Designing a minibinder for a DRTGG domain-containing protein

The target is a DRTGG domain-containing protein from a Spirochaetales bacterium.

Target sequence: MKLETVLQKIPCSVLVKGKEFENLDLRSIVASDLMSDVLTAVDDRFLIVTSLNSEQVIRTADIVGSPAVLLVNGKHPQDGMIRLAEEFGITLLSTPLSTYKVCYLLGILLEGK

Starting binder sequence: GPPPPPARRERLRRRIYRKMAERGPDYFLEHLLELAAELLAEFGDVSPEVRARFEAFFEVVFEFEEELSQ

Computed backbone of the complex, before any changes:
């Protein structure tokens, strides 16, 4: 699944363009507000979908090698989240859509691709 | 399907060591300890279920901290 396709199909704001933003392939998604689930996920190179809006999400993404984080439910990043995403080269996105709607749309994209 | 609990812990440990090899040993002090501290501060009185999930992460972080102290 190309990040470009995600941006075409889901109303997203791009808050940080990461290192791989222009040519980013995502193999799956991990949608959770529990960072232990993200830290131990089997998948590689997944999009993190979460309503948590703190630096801890970005630190988690870096540890697991996730290139991108999508904030749902119209969440705004807390202080330091944008700076750390820039430092680690991790793409940070936000959407007004609910977690359910995002997961539904991304599920269609992953199956269609 | 999901892996057994020991495999989850080992996967986290490998991810942490890989990242430290990539970024250097200061990564632990600058980010891993800070992440552990932030998680504890944000989730103070959490349910036993949530606490148990975070404990797997903290076990790896504290295990690694002990190795550095030797």
């Amino acid at each position: 699944m190309k990040l470009e396709t995600v941006l075409q199909k889901i109303p997203c704001s791009v808050l940080v363009k990461g290192k791989e933003f222009e040519n980013l392939d995502l193999r799956s998604i991990v949608a959770s507000d529990l960072m232990s689930d993200v830290l131990t996920a089997v998948d590689d190179r997944f999009l993190i979908v979460t309503s948590l809006n703190s630096e801890q999400v970005i630190r988690t993404a870096d540890i697991v090698g996730s290139p991108a984080v999508l904030l749902v439910n119209g969440k705004h990043p807390q202080d330091g989240m944008i700076r750390l995403a820039e430092e680690f080269g991790i793409t940070l996105l936000s959407t007004p859509l609910s977690t359910y709607k995002v997961c539904y749309l991304l599920g269609i994209l992953l199956e269609g691709k | 399907g999901p892996p057994p609990p020991p495999a989850r812990r080992e996967r986290l440990r490998r991810r942490i060591y890989r990242k430290m090899a990539e970024r250097g040993p200061d990564y632990f002090l600058e980010h891993l300890l800070e992440l552990a501290a932030e998680l504890l501060a944000e989730f103070g009185d959490v349910s036993p279920e949530v606490r148990a999930r975070f404990e797997a992460f903290f076990e790896v972080v504290f295990e690694f901290e002990e190795e550095l102290s030797q």

All structures and outcomes here come from computational predictions assessed at the interface, and none is measured.

What happens when the binder takes R15K, L39S and F43I? Predicted binding is essentially unchanged, so the starting design remains the incumbent, the best so far. Binder R15 has a salt bridge to target D44 and hydrogen bonds to the target backbone, whereas lysine keeps only a contact with target V64. Binder S39 scarcely reaches target Q56, and position 43 has no steady partner either way. New contacts from binder E42 to target L34 and M35 may offset the losses.

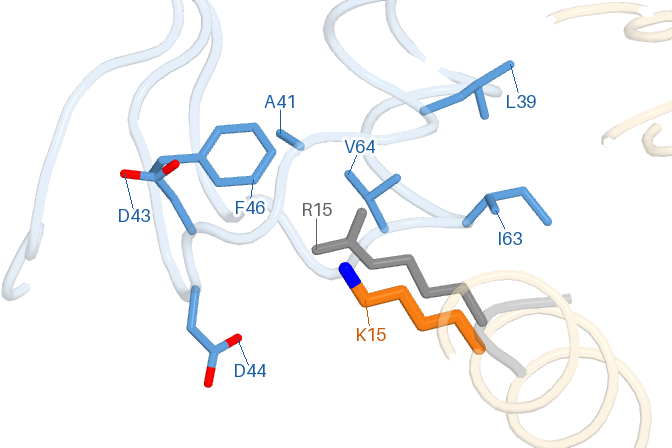
R15K near target D44, I63 and V64, with the old side chain gray, the new one orange and target residues blue. Only one of the repeated predictions is pictured each time, with dashes for its possible hydrogen bonds; the description keeps to bonds found in a majority of the models.

Does E38T alone make a difference? It leaves predicted binding about the same and is not kept. The glutamate pairs with target R59 but also lies near the negative target E55. Threonine exchanges both the attraction and the repulsion for a hydrogen bond to target Q56, plausibly an even trade.

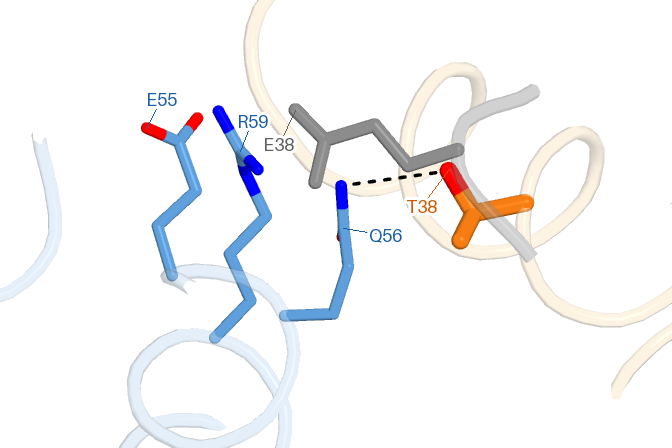
E38T beside target E55, Q56 and R59.

How do R23M and F57T fare together? Predicted binding is reduced. In the incumbent, binder R23 pairs with target D62 and touches target F88, while binder F57 rests against target L39. The mutant cannot be placed reliably, so its contacts are unknown. Losing either the charge or the aromatic ring could be responsible.

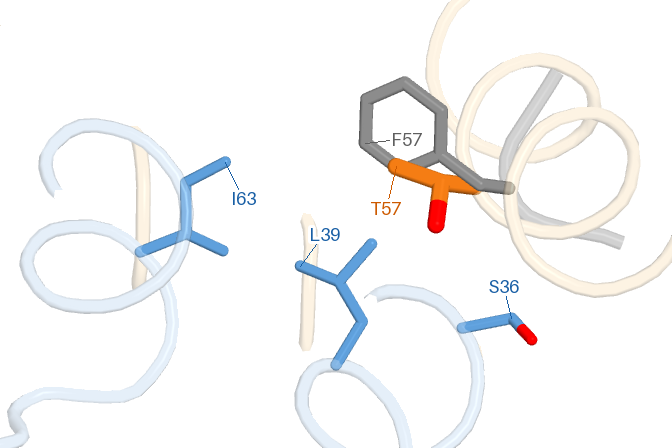
F57T near target S36, L39 and I63, with the mutant laid onto the earlier design's pose.

What about R11H with E38R? Predicted binding is improved, and this mutant becomes the incumbent. Binder H11 gives up hydrogen bonds to the backbone of target T40 and A41 but still touches target V42. Binder R38 lies against target Q56, without the glutamate's salt bridge to target R59 or its like charge near target E55. Relief of repulsion is unlikely to be the whole explanation, since E38T also provides it, and neither mutation can be credited separately.

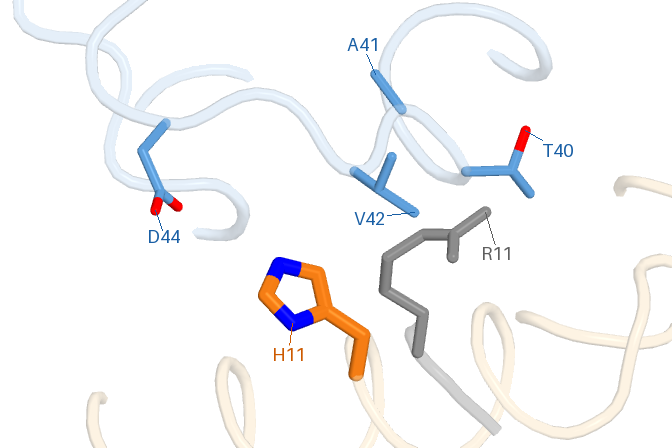
R11H beside target T40, A41, V42 and D44.

What do E34R and F54N do? Predicted binding is roughly unchanged, and the incumbent stays. Binder position 34 still leans on target R59, although arginine puts like charges together, and binder N54 largely loses the phenylalanine's contact with target S36. The contacts do not show why these apparent costs are tolerated.

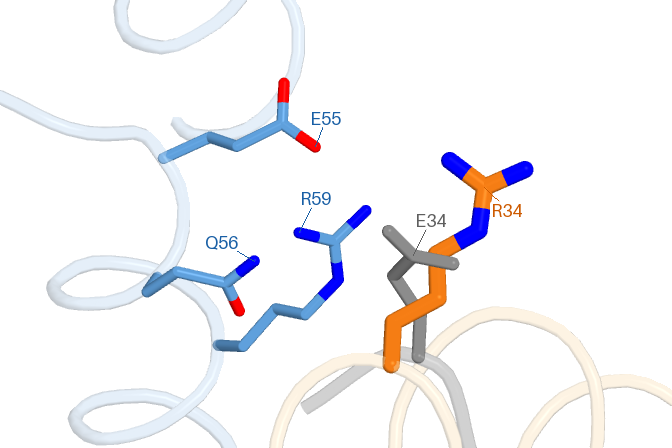
E34R near target E55, Q56 and R59.

How does the binder respond to R8F, Y27R and R38Q? Predicted binding is greatly reduced, and no dependable arrangement of the complex emerges. Beforehand, binder Y27 hydrogen-bonds to target D62 and nestles against target I63 and F88, while binder R8 and R38 touch target V42 and Q56, respectively. Disturbing any of these could contribute.

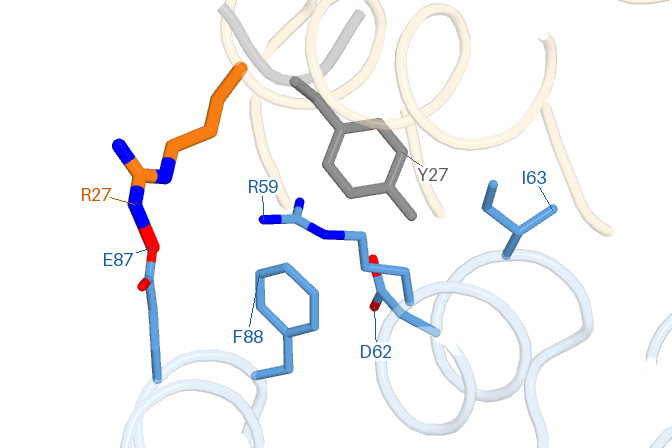
Y27R among target D62, I63, E87 and F88.

What if R8F and R38Q come with V50T instead? Predicted binding is reduced, again with no trustworthy placement. Binder V50, which touches target L34 in the incumbent, becomes a polar residue of similar size. The shared R8F and R38Q are suspects, but this mutant does not separate them.

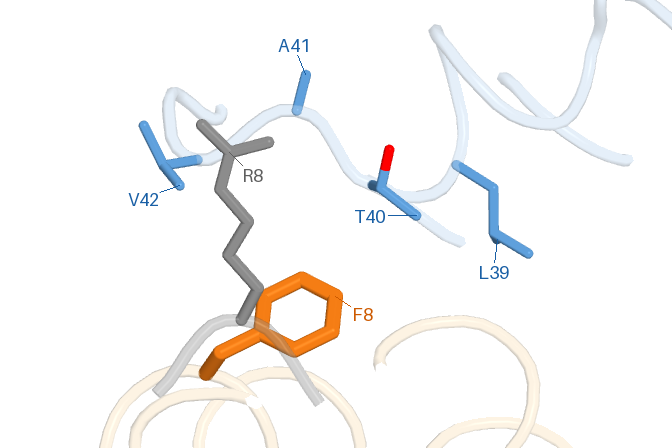
R8F near target L39, T40, A41 and V42.

What follows from K19N, H31V and E34D? There is a large reduction in predicted binding, and the mutant's position is uncertain. Asparagine lacks the charge for binder K19's salt bridge to target D62, and valine cannot reproduce binder H31's hydrogen bond to target R59. Aspartate also shortens a side chain that rests on that arginine. These effects may add up.

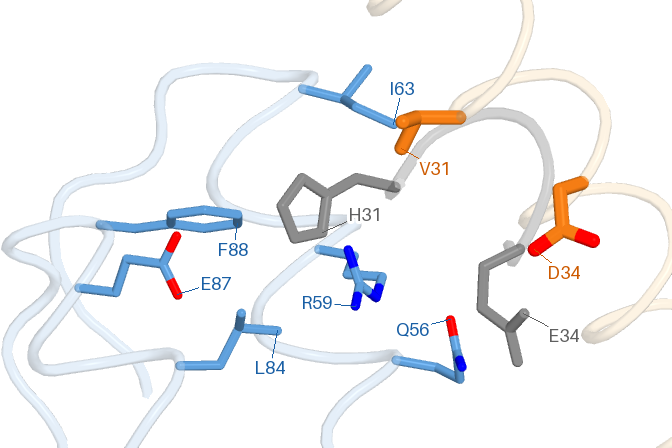
H31V and E34D near target Q56, R59 and F88.

Where do V50T, R53Y and F54I, all in the binder's third helix, lead? Predicted binding is greatly improved, and all three are carried forward. Binder T50 contacts target S36 instead of L34, and binder I54 retains the contact with target S36. At position 53, a salt bridge to target D37 gives way to a tyrosine against target T40. Elsewhere, binder R38 gains a hydrogen bond to the backbone of target D33. A better overall fit may outweigh the lost charge pair, though no single mutation is isolated.

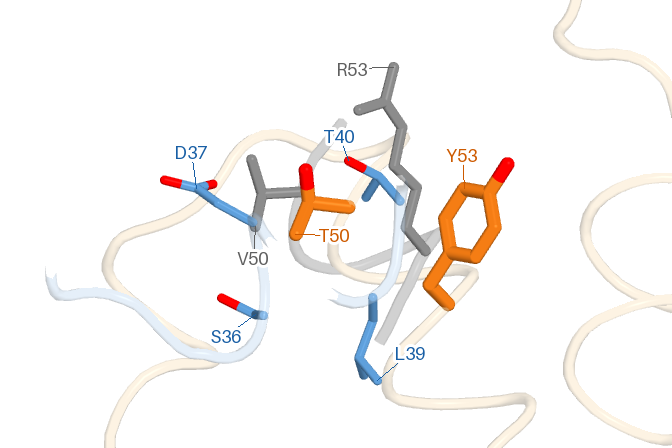
R53Y and V50T near target S36, D37 and T40, with the old binder laid onto the new pose.

What is the effect of Y27L alone? It reduces predicted binding. The tyrosine's hydrogen bond to target D62 and its contacts with target I63 and F88 disappear, and leucine finds no lasting partner. Binder H31 also loses touch with target L84 and F88. This site seems to suit a longer side chain with a polar tip.

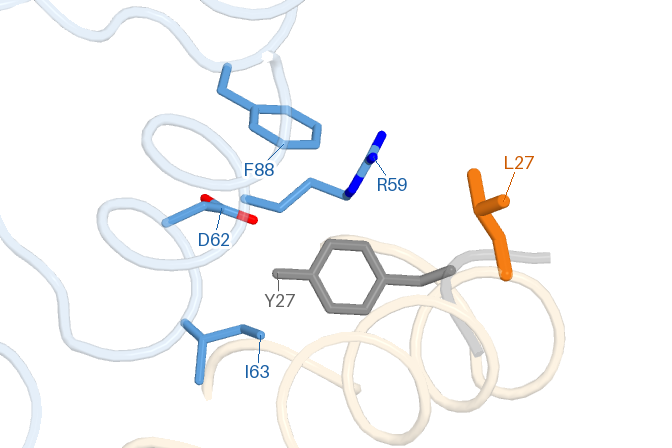
Y27L beside target R59, D62, I63 and F88.

How does a mutant with K19S, E30L and L35Q compare? Its predicted binding is sharply reduced, and its contacts cannot be assigned. Serine removes the charge that pairs with target D62. In the incumbent, binder E30 only grazes target R59, and binder L35 lightly meets a patch including target M35 and I63, where a polar glutamine may be unwelcome.

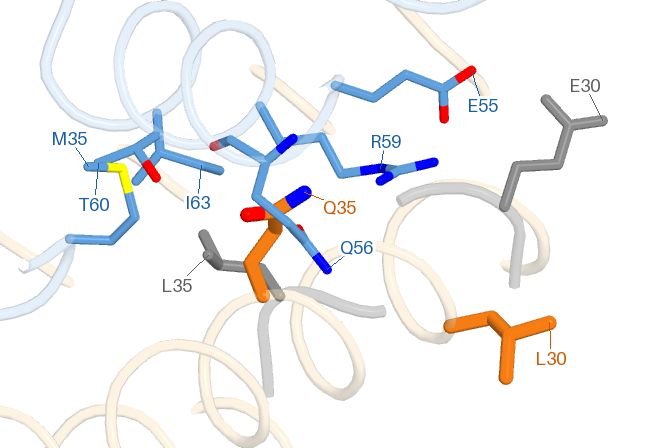
L35Q and E30L near target M35, R59, T60 and I63, with the mutant laid onto the earlier design's pose.

And K19L, E34I and L39A? Predicted binding is again greatly reduced, with no reliable model of the complex. Binder L39 normally lies across target M35, S36 and L39, a surface that alanine is probably too small to cover. The lysine facing target D62 is also gone, as in the K19N and K19S mutants, which suggests without proving that its charge matters.

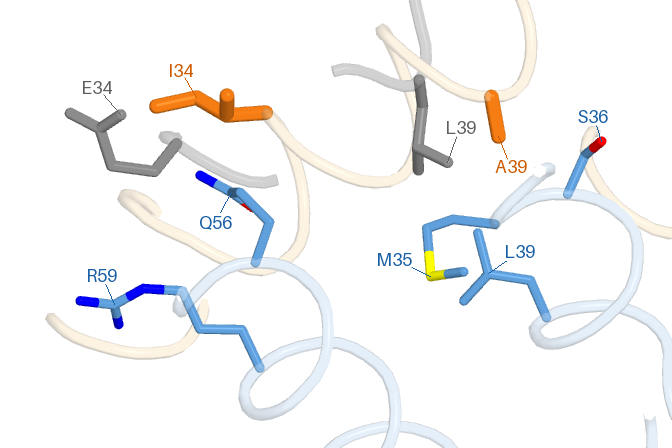
L39A and E34I near target M35, S36, L39, Q56 and R59.

What comes of L12I, Y27F and L35F? The combination reduces predicted binding. Binder I12 loses the leucine's contact with target L39. Binder F27 still touches target I63 but has no hydroxyl to offer target D62. Binder F35 settles against target L39, T60, I63 and V64, yet this added hydrophobic contact apparently fails to make up for the other changes.

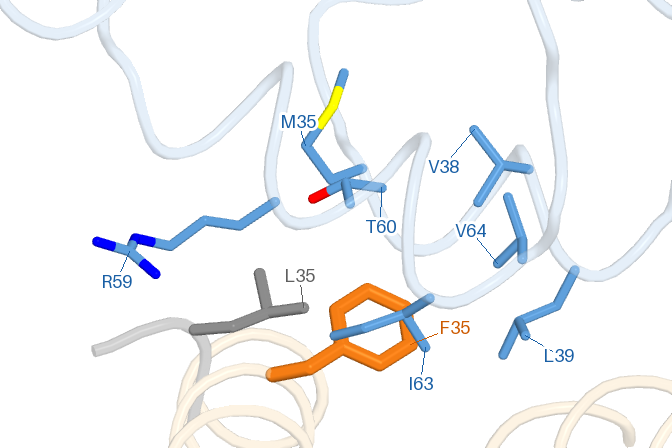
L35F among target L39, T60, I63 and V64.

Do E34D and E42Q shift the balance? Predicted binding is strongly reduced, and the mutant has no well-defined placement. In the incumbent, binder E42 hydrogen-bonds to target S36 and to the backbone of target M35 and S36, at the start of a helix. Exposed backbone NH groups at such sites favor a negative carboxylate, so neutral glutamine may be a poor substitute. Shortening binder E34 beside target R59 could also contribute.

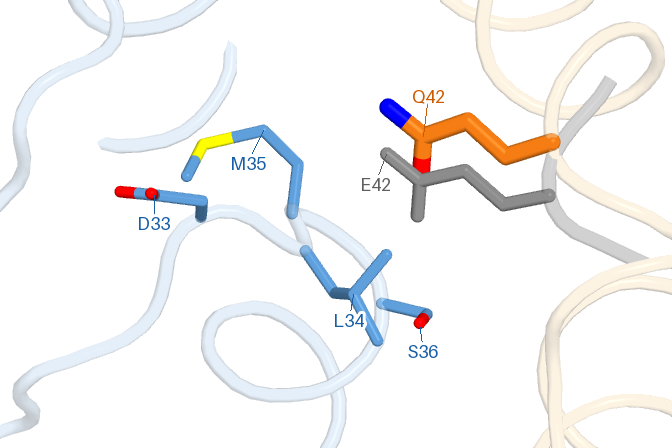
E42Q beside target D33, L34, M35 and S36.

What does R8F do by itself? Predicted binding is improved, and the mutation joins the incumbent. The arginine's hydrogen bond to the backbone of target T40 is replaced by a ring against target L39, plausibly covering hydrophobic surface. This shifts suspicion for the earlier R8F mutants toward their other mutations, especially R38Q, although the third helix has since changed.

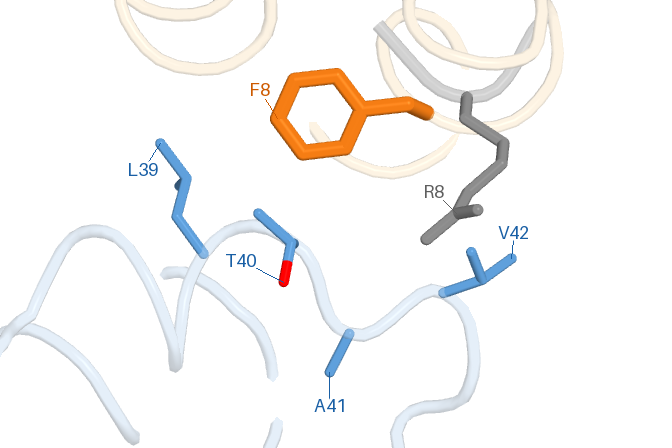
R8F beside target L39, T40, A41 and V42.

How do D26E, Y27R and F28E work out? They improve predicted binding, and all three are kept. Binder Y27, which by now touches only target F88, becomes an arginine that forms a salt bridge with target E87. Binder E26 has no steady partner, and binder E28 sits near the like-charged target D62. Meanwhile, binder L12 and I16 gain contact with target I63, and binder R15 pairs with target D44. These gains may outweigh the repulsion. The contrast with the earlier Y27R mutant shows why a mutation must be judged in context.

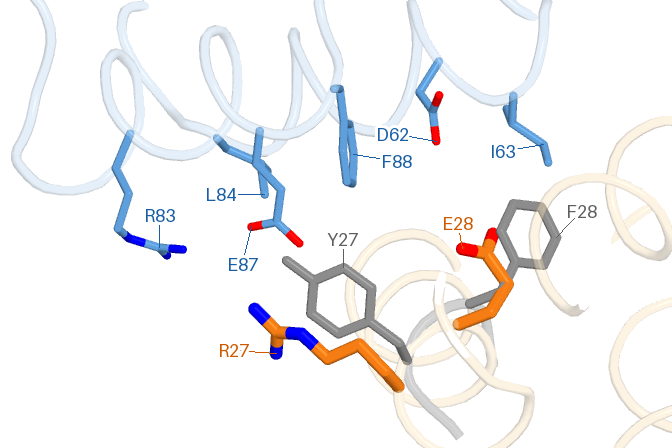
Y27R and F28E near target D62, I63, E87 and F88.

What results from R23Q, R27K and Y53F? Predicted binding is reduced by a wide margin. The salt bridges from binder R23 to target D62 and from binder R27 to target E87 both vanish, even though lysine keeps a positive charge. Arginine's reach and broad charged tip may matter. Binder F53 retains contact with target T40 but loses target L39, another possible cost.

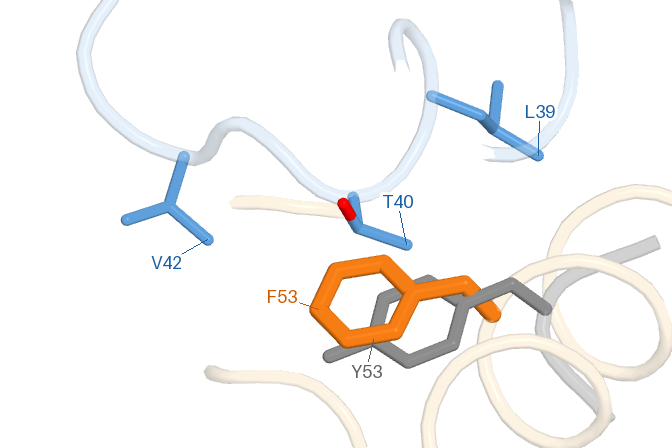
Y53F beside target L39, T40 and V42.

How does L35H perform alone? It greatly reduces predicted binding. The leucine rests against target R59, T60 and I63. Histidine keeps the latter two and adds a hydrogen bond to target T60, but binder L12 and I16 lose target I63, and binder K19 no longer presses against target D62. A rigid, polar ring here probably disturbs the fit of the neighboring helix.

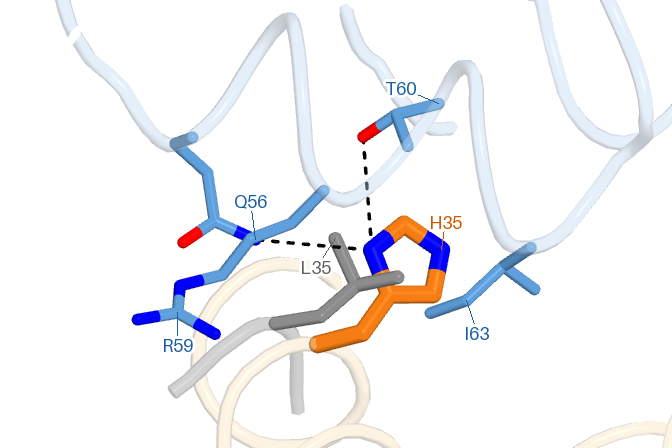
L35H among target Q56, R59, T60 and I63.

Does D45E change anything? Predicted binding is practically unchanged, and the incumbent stands. Aspartate and glutamate both merely brush target L34, so the added length appears to offer little.

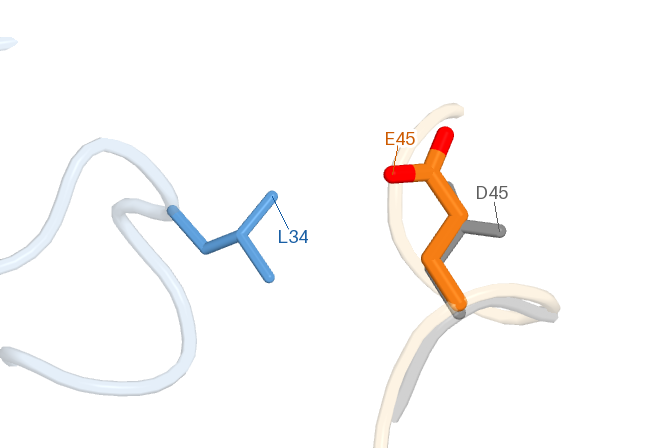
D45E beside target L34.

The best design overall carries R8F, R11H, D26E, Y27R, F28E, E38R, V50T, R53Y and F54I. Its predicted binding is greatly improved over the start, and its interface is modelled with confidence.

Final binder sequence: GPPPPPAFREHLRRRIYRKMAERGPERELEHLLELAARLLAEFGDVSPETRAYIEAFFEVVFEFEEELSQ

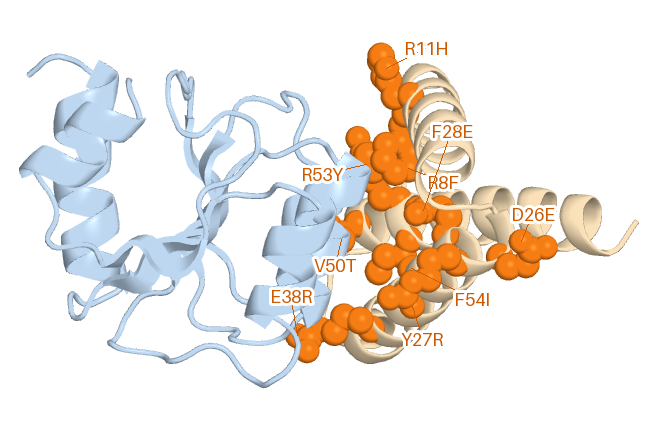
The whole final complex, with the target pale blue, the binder pale orange and side chains that differ from the start as orange spheres.

The predictions favor a binder that covers the target's hydrophobic residues. Aromatic binder F8, Y53 and F57 gather around target L39, while aliphatic binder L12, I16, L32 and L35 surround target I63. Compact binder T50 and I54, along with binder L39, meet target S36. Single mutations support phenylalanine over arginine at position 8 and leucine over histidine at 35, whereas the third-helix mutations are supported only as a group.

Around this core, the predictions favor long, positive side chains facing the target's acids: binder R15 for target D44, binder K19 and R23 for target D62, and binder R27 for target E87. Binder H31 hydrogen-bonds to target R59, binder R38 reaches the backbone of target D33, and acidic binder E42 caps the target helix beginning at M35.

The predictions argue against a polar residue at binder position 35 and against leucine at 27. Less directly, because the mutations come in groups, they discourage removing the charges at binder positions 19, 23 and 42, putting glutamine at 38, or shrinking F57. An extra hydrogen bond is not expected to help if it costs the close fit around target I63.